# A minibinder against an archaeal nucleoside-triphosphatase

The starting design is a helical minibinder of 72 residues: PTPGESERRIKALMERFKPRYAELVAAGATENEANDVFDFMIMDGDFTDEEMDALYALGKEFFAEQRRKAQQ

Its target is nucleoside-triphosphatase QMD36_02855 from a Candidatus Aenigmatarchaeota archaeon: MNKVIFISGPPRSGKSTVLMKVIDILKKKGLKVGGFITPEIRVRGKRIGFKVVDIHSNAEGILANVDQKTGPRLGKYRVNIPDFERVALGALDFAVNECDICVVDEIGKLEFFSEKFREKIIEILKFQKPVIAVLHRSFVDDFKGYGKIITVDLENRGKLHEKIITLIE

Co-folded model of the target and the binder:
């Protein structure tokens, strides 16, 4: 069956929502799910950054923030590579060693400032560990050889989680 | 890039954003939601730090102008 599924699409298309629905269903089926997500940080409705959350341990760190003083810049944010790596690499190690499936939100531009993450995720994809990942559209050509690309759009976003569950079963 | 290339890249992003902004407003988007889209457009491009600074300054002016028009 399909070991690796990538969820792609334009910003604000619902990719993370689809992934969260899939995670909920997998957990209800009794599967042990590991990996990380990257929720937005907002103050009074204004996005000021992104955190990284290990979905098993609930460990949190800063991926990027407008107030981050060091690190590489993308947009109005600077990336906190050490904090991201602490949480993300730990989450991925646990997912590989202890879980049935690894989930990642996102294989994206901010996360790829971490060379360690880039190396780790590629290693995991080659290992044939079941993976469901949100994939930034600029990386589709680079990653399509590892698994199936599923694109979110307005027509399918309400049902896409069901299709994904069928593909991994 | 040269100063002329940067000016063209900056102008091109702003010209792409303006019609996108109009679509967002027609769909009921807030200023924060429109700004999030602007941020993503900047992040998706391969802009230099100087180009990003210029774009955020232009964005600030653009949103201020939209607020003034809404008050009239």
């Amino acid at each position: 069956m399909n070991k690796v599924i990538f969820i792609s699409g334009p910003p604000r298309s619902g990719k993370s929502t689809v992934l969260m629905k899939v995670i909920d269903i997998l957990k209800k089926k009794g599967l042990k799910v590991g990996g990380f997500i990257t929720p937005e940080i907002r103050v009074r409705g204004k996005r000021i950054g992104f955190k990284v959350v290990d979905i098993h341990s609930n460990a949190e760190g800063i991926l990027a923030n407008v107030d981050q003083k060091t690190g590489p810049r993308l947009g109005k944010y600077r990336v906190n590579i050490p904090d991201f790596e602490r949480v993300a690499l730990g989450a991925l190690d646990f997912a590989v060693n202890e879980c049935d499936i690894c989930v990642v939100d996102e294989i994206g531009k901010l996360e790829f400032f971490s060379e360690k993450f880039r190396e780790k995720i590629i290693e995991i994809l080659k290992f044939q560990k079941p993976v469901i990942a949100v994939l930034h559209r600029s990386f589709v050509d680079d990653f399509k050889g590892y698994g199936k690309i599923i694109t979110v759009d307005l027509e399918n976003r309400g049902k896409l989680h069901e299709k994904i569950i069928t593909l991994i079963e | 890039p040269t100063p002329g290339e940067s000016e063209r890249r900056i102008k091109a992003l702003m010209e792409r954003f303006k019609p996108r902004y109009a679509e967002l407003v027609a769909a009921g988007a807030t200023e924060n939601e429109a700004n999030d889209v602007f941020d993503f457009m900047i992040m998706d491009g391969d802009f230099t730090d100087e180009e990003m600074d210029a774009l955020y300054a232009l964005g600030k002016e653009f949103f201020a102008e939209q607020r003034r028009k809404a008050q009239q």

All structures and outcomes here are computed, and none is confirmed by experiment.

Binder helices 2 and 3 sit against a positively charged surface. On helix 2, D36, D39 and D44 form salt bridges with target R42, K76 and R137, respectively, while F40 and M43 supply nonpolar packing. Helix 3 sets M52, D53 and Y56 against the target's R73–K76 loop.

Each step mutates the baseline, the best binder so far, which changes only when a variant improves on it.

## The faces of helices 2 and 3

Step 1. The E33->W + M43->W variant's predicted affinity decreases. W33 rests against target R12, and W43 keeps methionine's contacts with target L74, Y77 and L110 while reaching F50. The added packing does not explain the loss, though the bulky rings may fit awkwardly.

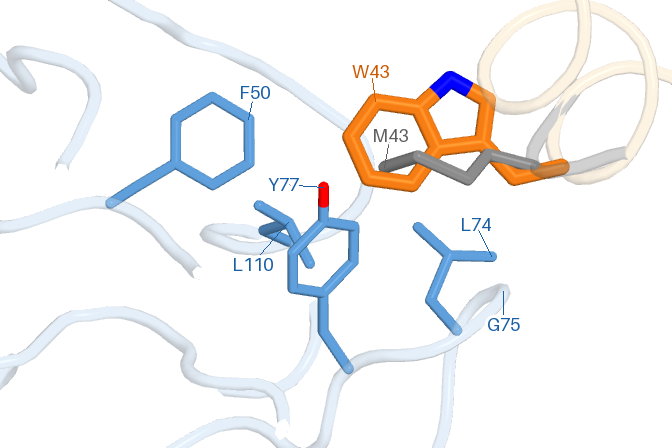
M43->W near target F50, L74, Y77 and L110, with the old side chain gray, the new one orange and target residues blue. Only one of the repeated predictions is pictured each time, with dashes for its possible hydrogen bonds; only those that persist from model to model count as bonds in the text.

Step 2. Adding F40->N + M52->I should make binding much weaker. The variant cannot be placed reliably. Baseline F40 covers target P11 and R47, and M52 lies along target R73 and G75, packing that polar asparagine and branched isoleucine may fail to reproduce.

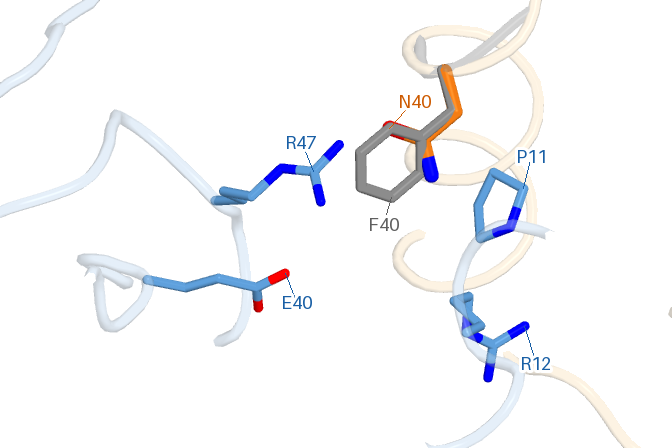
F40->N, overlaid on the earlier pose, near target P11 and R47.

Step 3. With D49->E + M52->E, modelled binding is essentially unaffected. The binder adopts a different pose: both positions leave target R73, E49 pairing with target R12 and R42, and E52 with R42 and R47. These salt bridges bring no net gain, so the baseline stays.

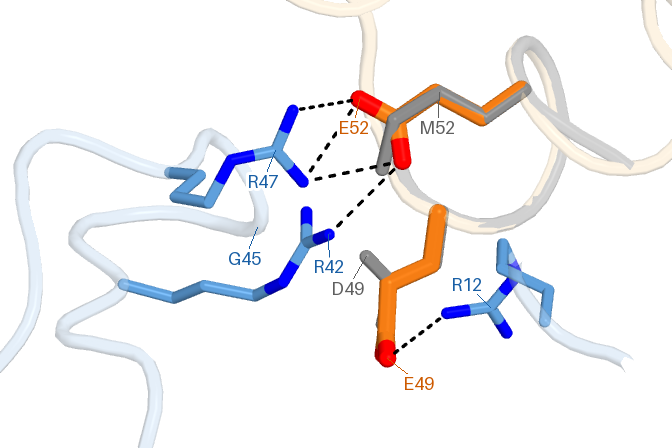
D49->E + M52->E near target R12, R42 and R47, with the old binder overlaid on the new pose.

Step 4. E33->V + D53->H is expected to leave the binder far less able to bind. No dependable pose emerges. E33 only grazes target R12, so losing D53's salt bridge to target R73 is a plausible cause.

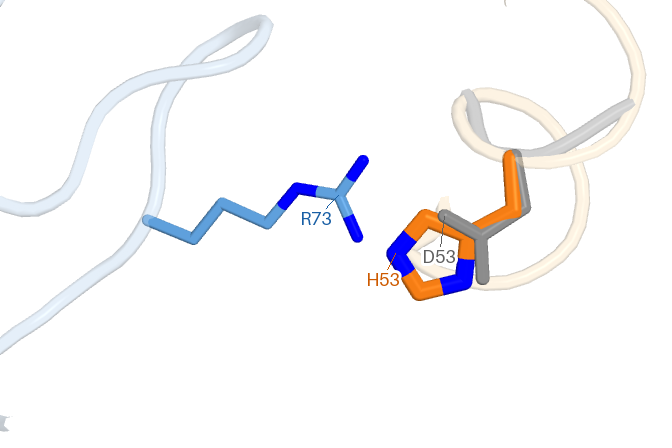
D53->H, overlaid on the earlier pose, beside target R73.

## Helix 1 and the loop after helix 2

Step 5. The computed affinity of E7->R + D46->G comes out ahead of the baseline. Position 7, on helix 1, has no stable target contact before or after, and loop residue D46 only brushes target K109. Binder D44 even loses its bridge to target R137, so contacts leave the gain unexplained. Both mutations carry forward.

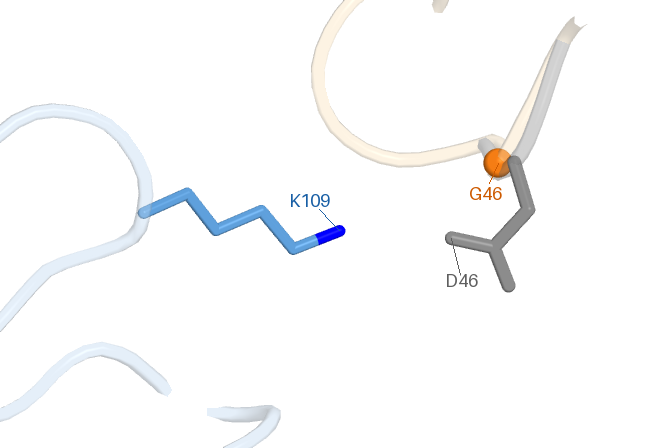
D46->G beside target K109.

## Helix 2 and its basic neighbours

Step 6. D39->Q + F40->E severely compromises predicted affinity. D39, which now pairs with target R47, gives up that bridge as glutamine. Binder E40 takes it over and still touches target P11, but binder D36 loses a backbone hydrogen bond with R47. The exchange apparently fails to compensate.

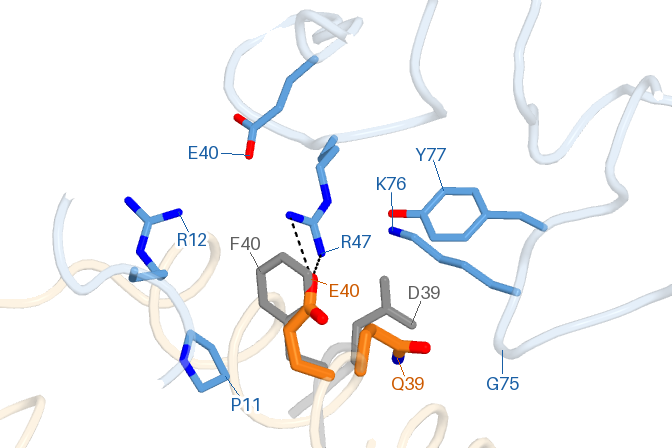
D39->Q + F40->E near target P11, R47 and K76.

Step 7. The E33->D + D36->A variant's modelled affinity drops sharply. Its placement is uncertain. Baseline D36 bridges target R12 and R42, which alanine cannot do, and this probably matters more than shortening the peripheral E33.

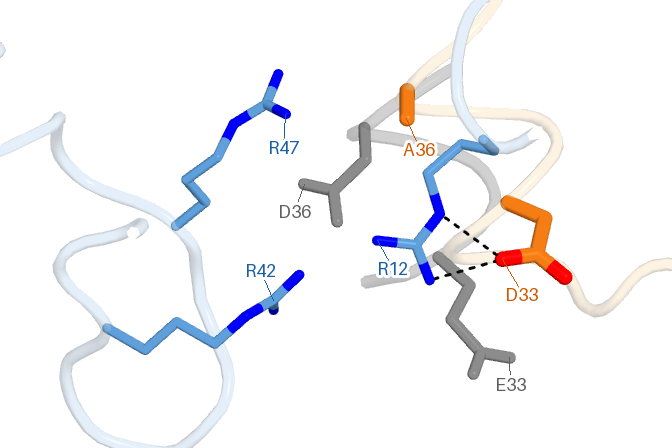
E33->D + D36->A near target R12, R42 and R47.

Step 8. Introducing D36->Q + F40->E should weaken binding greatly. Q36 offers a hydrogen bond to target R42 in place of aspartate's salt bridges, while binder E40 again pairs with target R47. A neutral amide seems a poor substitute among these arginines.

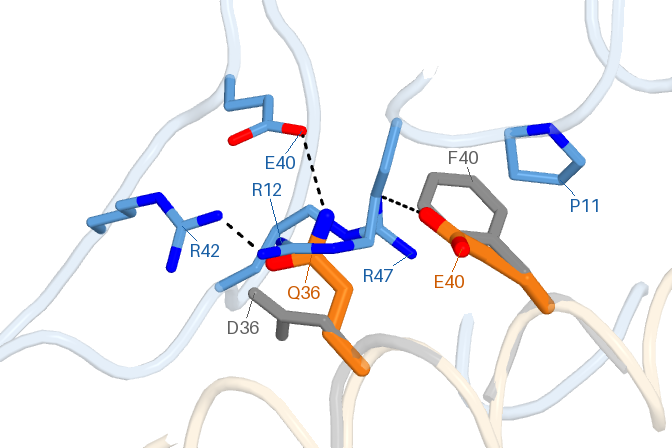
D36->Q + F40->E near target P11, R12, R42 and R47.

Step 9. Consider D39->W + Y56->E: predicted binding is greatly diminished. No reliable complex results. Tryptophan cannot keep D39's bridge to target R47, and glutamate lacks the ring that Y56 lays on target G75 and K76. Either loss could be responsible.

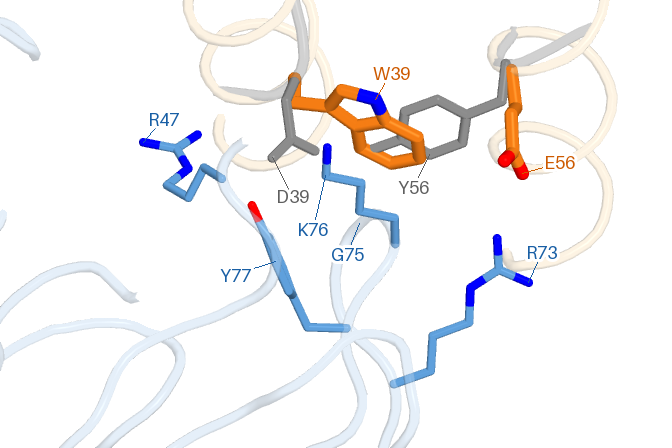
D39->W + Y56->E, overlaid on the earlier pose, near target R47, G75 and K76.

Step 10. N35->F + F40->D is predicted to leave the binder better able to bind, and both mutations join the baseline. F35 leans on target K76, which asparagine scarcely reaches. D40 keeps contact with target P11 and turns packing against R47 into a salt bridge. Binder D44 also regains target R137.

Unlike the glutamate variants at position 40, this one retains both D36 and D39. That difference, aspartate's shorter reach or the new ring at 35 could account for the contrast.

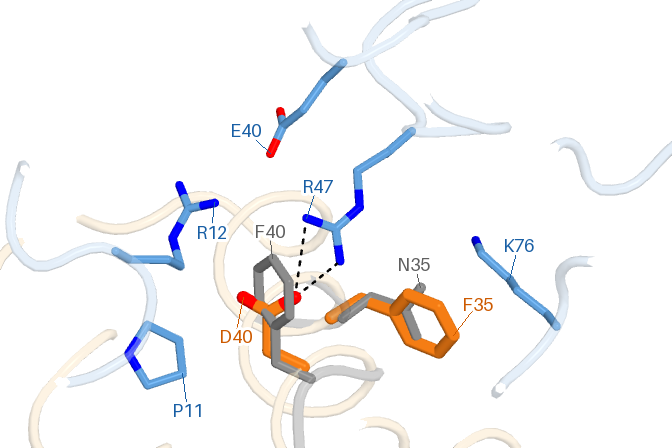
N35->F + F40->D near target P11, R47 and K76.

## Helix 3 and the R73–R78 loop

Step 11. Set against the baseline, the modelled affinity of D49->E + M52->Y comes out ahead. The longer E49 lies against target R73 and reaches R78 for a salt bridge. Y52 keeps methionine's contacts, adds target L74 and hydrogen-bonds to the G75 backbone. Both mutations carry forward, and either may contribute.

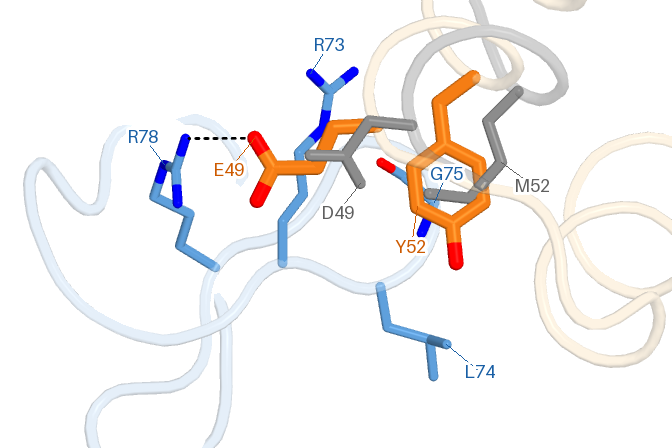
D49->E + M52->Y near target R73, L74, G75 and R78.

## Across both contact helices

Step 12. D39->E + G45->D badly compromises computed affinity. D39 engages target R47 and Y77, whereas the longer E39 turns to target K76, and binder E49 loses its bridge to target R78. Binder position 45 hardly meets the target either way, although replacing glycine could strain the helix end.

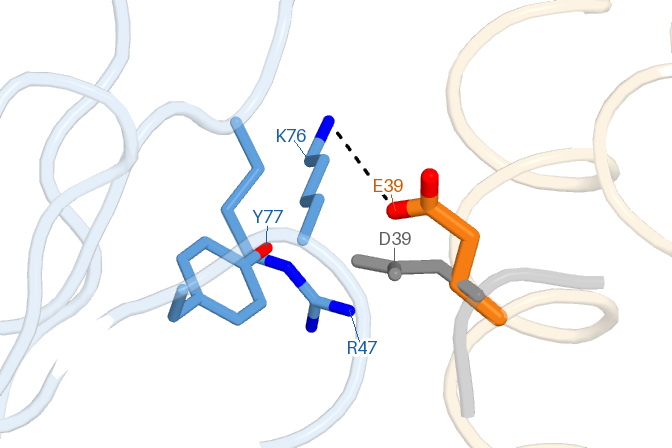
D39->E near target R47, K76 and Y77.

Step 13. The N32->F + Y52->E variant's predicted affinity falls steeply. Its pose is unresolved. The mutations may disrupt N32's hydrogen bond to the backbone of target G45, along with Y52's broad contact across target R73–G75.

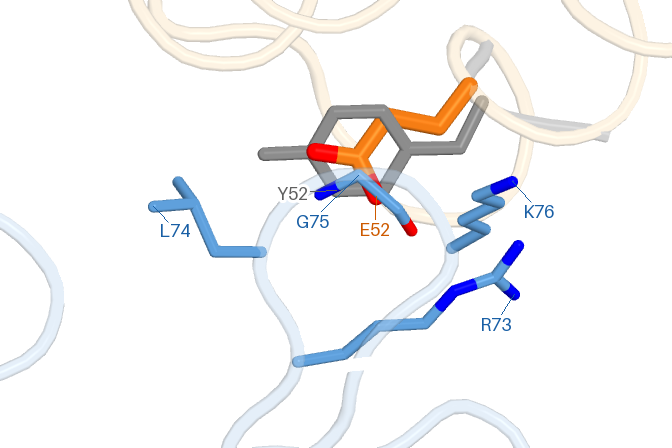
Y52->E, overlaid on the earlier pose, near target R73, L74 and G75.

Step 14. Adding D39->I + D44->N should make binding far weaker. The binder finds no convincing position. Neutralizing these acids rules out their salt bridges to target R47 and R137, a likely cost even though asparagine can still form hydrogen bonds.

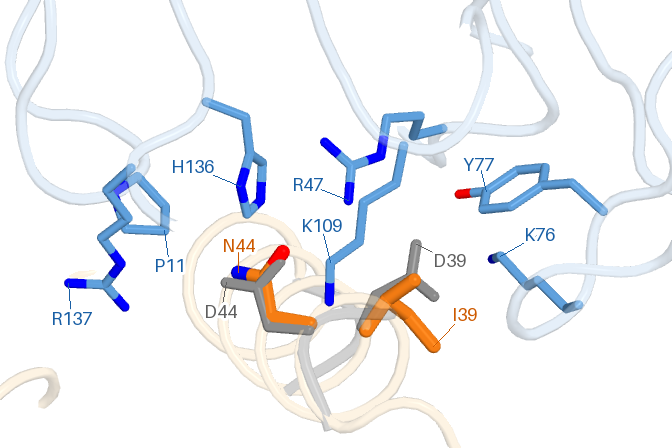
D39->I + D44->N, overlaid on the earlier pose, near target R47, Y77, H136 and R137.

Step 15. With Y52->L + Y56->H, computed binding is strongly diminished. L52 still meets target R73 and G75 but loses L74 and the backbone hydrogen bond. H56 gives up target G75 and K76 and merely skims R73. Tyrosine's combination of ring and hydroxyl seems to suit this loop.

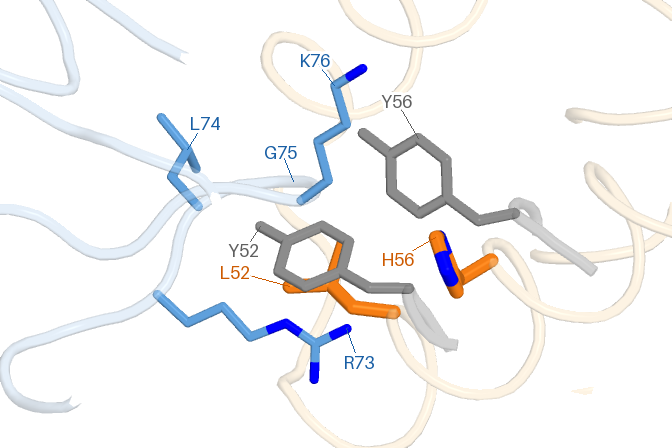
Y52->L + Y56->H near target R73, L74, G75 and K76.

Step 16. N32->Y + Y56->E is expected to leave the binder less able to bind. Y32 trades a hydrogen bond for packing against target G45 and K46, while E56 keeps only a glancing contact with target K76. The new packing apparently cannot offset these losses.

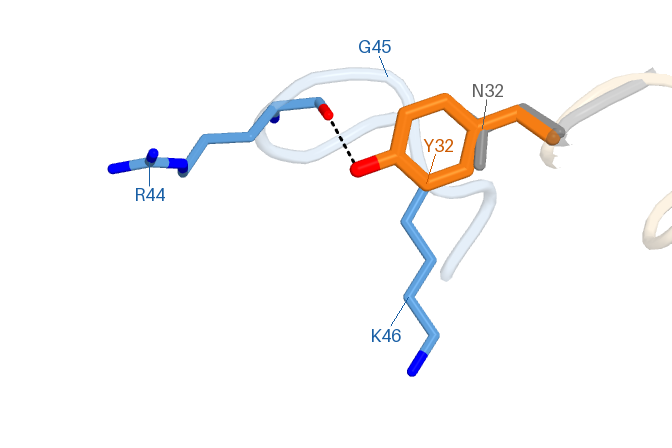
N32->Y near target R44, G45 and K46.

Step 17. The predicted affinity of D39->M + Y52->Q comes out far behind the baseline. Without a trustworthy pose, we can only infer the cause: methionine has no charge for target R47, and glutamine no ring for target R73–G75.

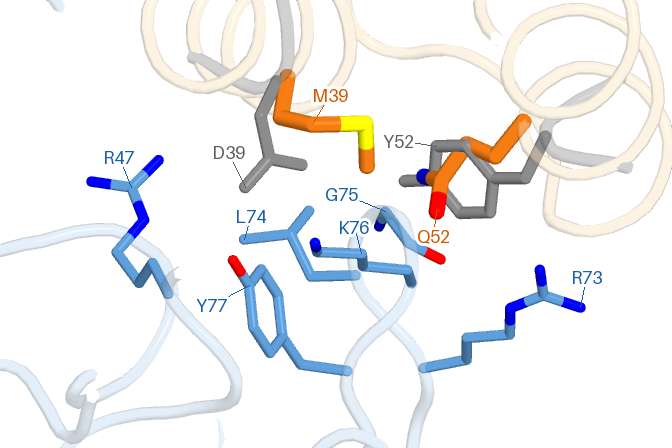
D39->M + Y52->Q, overlaid on the earlier pose, near target R47, R73, G75 and Y77.

Step 18. D36->E + D40->Q heavily compromises modelled affinity. E36 preserves the bridges to target R12 and R42, but Q40 loses the bridge to target R47, and binder D44 its bridge to target R137. The missing charge is a likely cause, though extra length at 36 may also matter.

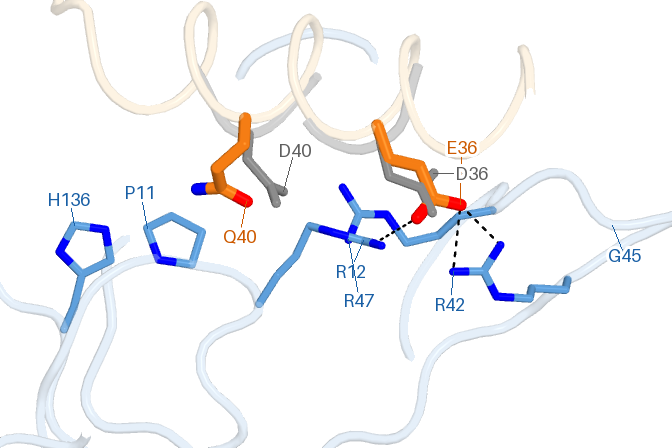
D36->E + D40->Q near target P11, R12, R42 and R47.

## What the target wants

The best design carries E7->R + N35->F + F40->D + D46->G + D49->E + M52->Y and is predicted to bind far better than the start: PTPGESRRRIKALMERFKPRYAELVAAGATENEAFDVFDDMIMDGGFTEEEYDALYALGKEFFAEQRRKAQQ

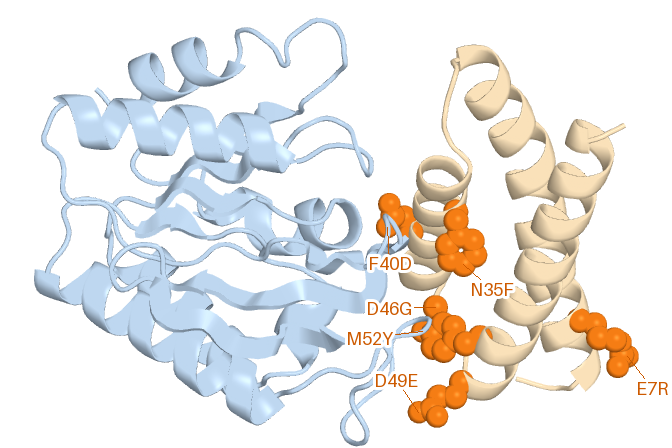
The final complex, with the target pale blue, the binder pale orange and side chains that differ from the start as orange spheres.

Because mutations come in pairs, individual preferences remain inferences. On binder helix 2, the predictions favor short acids: D36 for target R12 and R42, D39 and D40 for target R47, and D44 for target H136 and R137. They also favor keeping N32 at the backbone of target G45 and flexible M43 against target L74 and Y77.

On helix 3, they favor tyrosines at 52 and 56, which cover the target's R73–K76 loop and hydrogen-bond to its backbone, supported by acids at 49 and 53 for target R78 and R73.

The predictions disfavor variants that neutralize the bridging aspartates, lengthen D36 or D39, or replace these tyrosines. Extra bulk or negative charge is no guarantee of a predicted gain, since side chains appear to need the right reach as well as the right chemistry.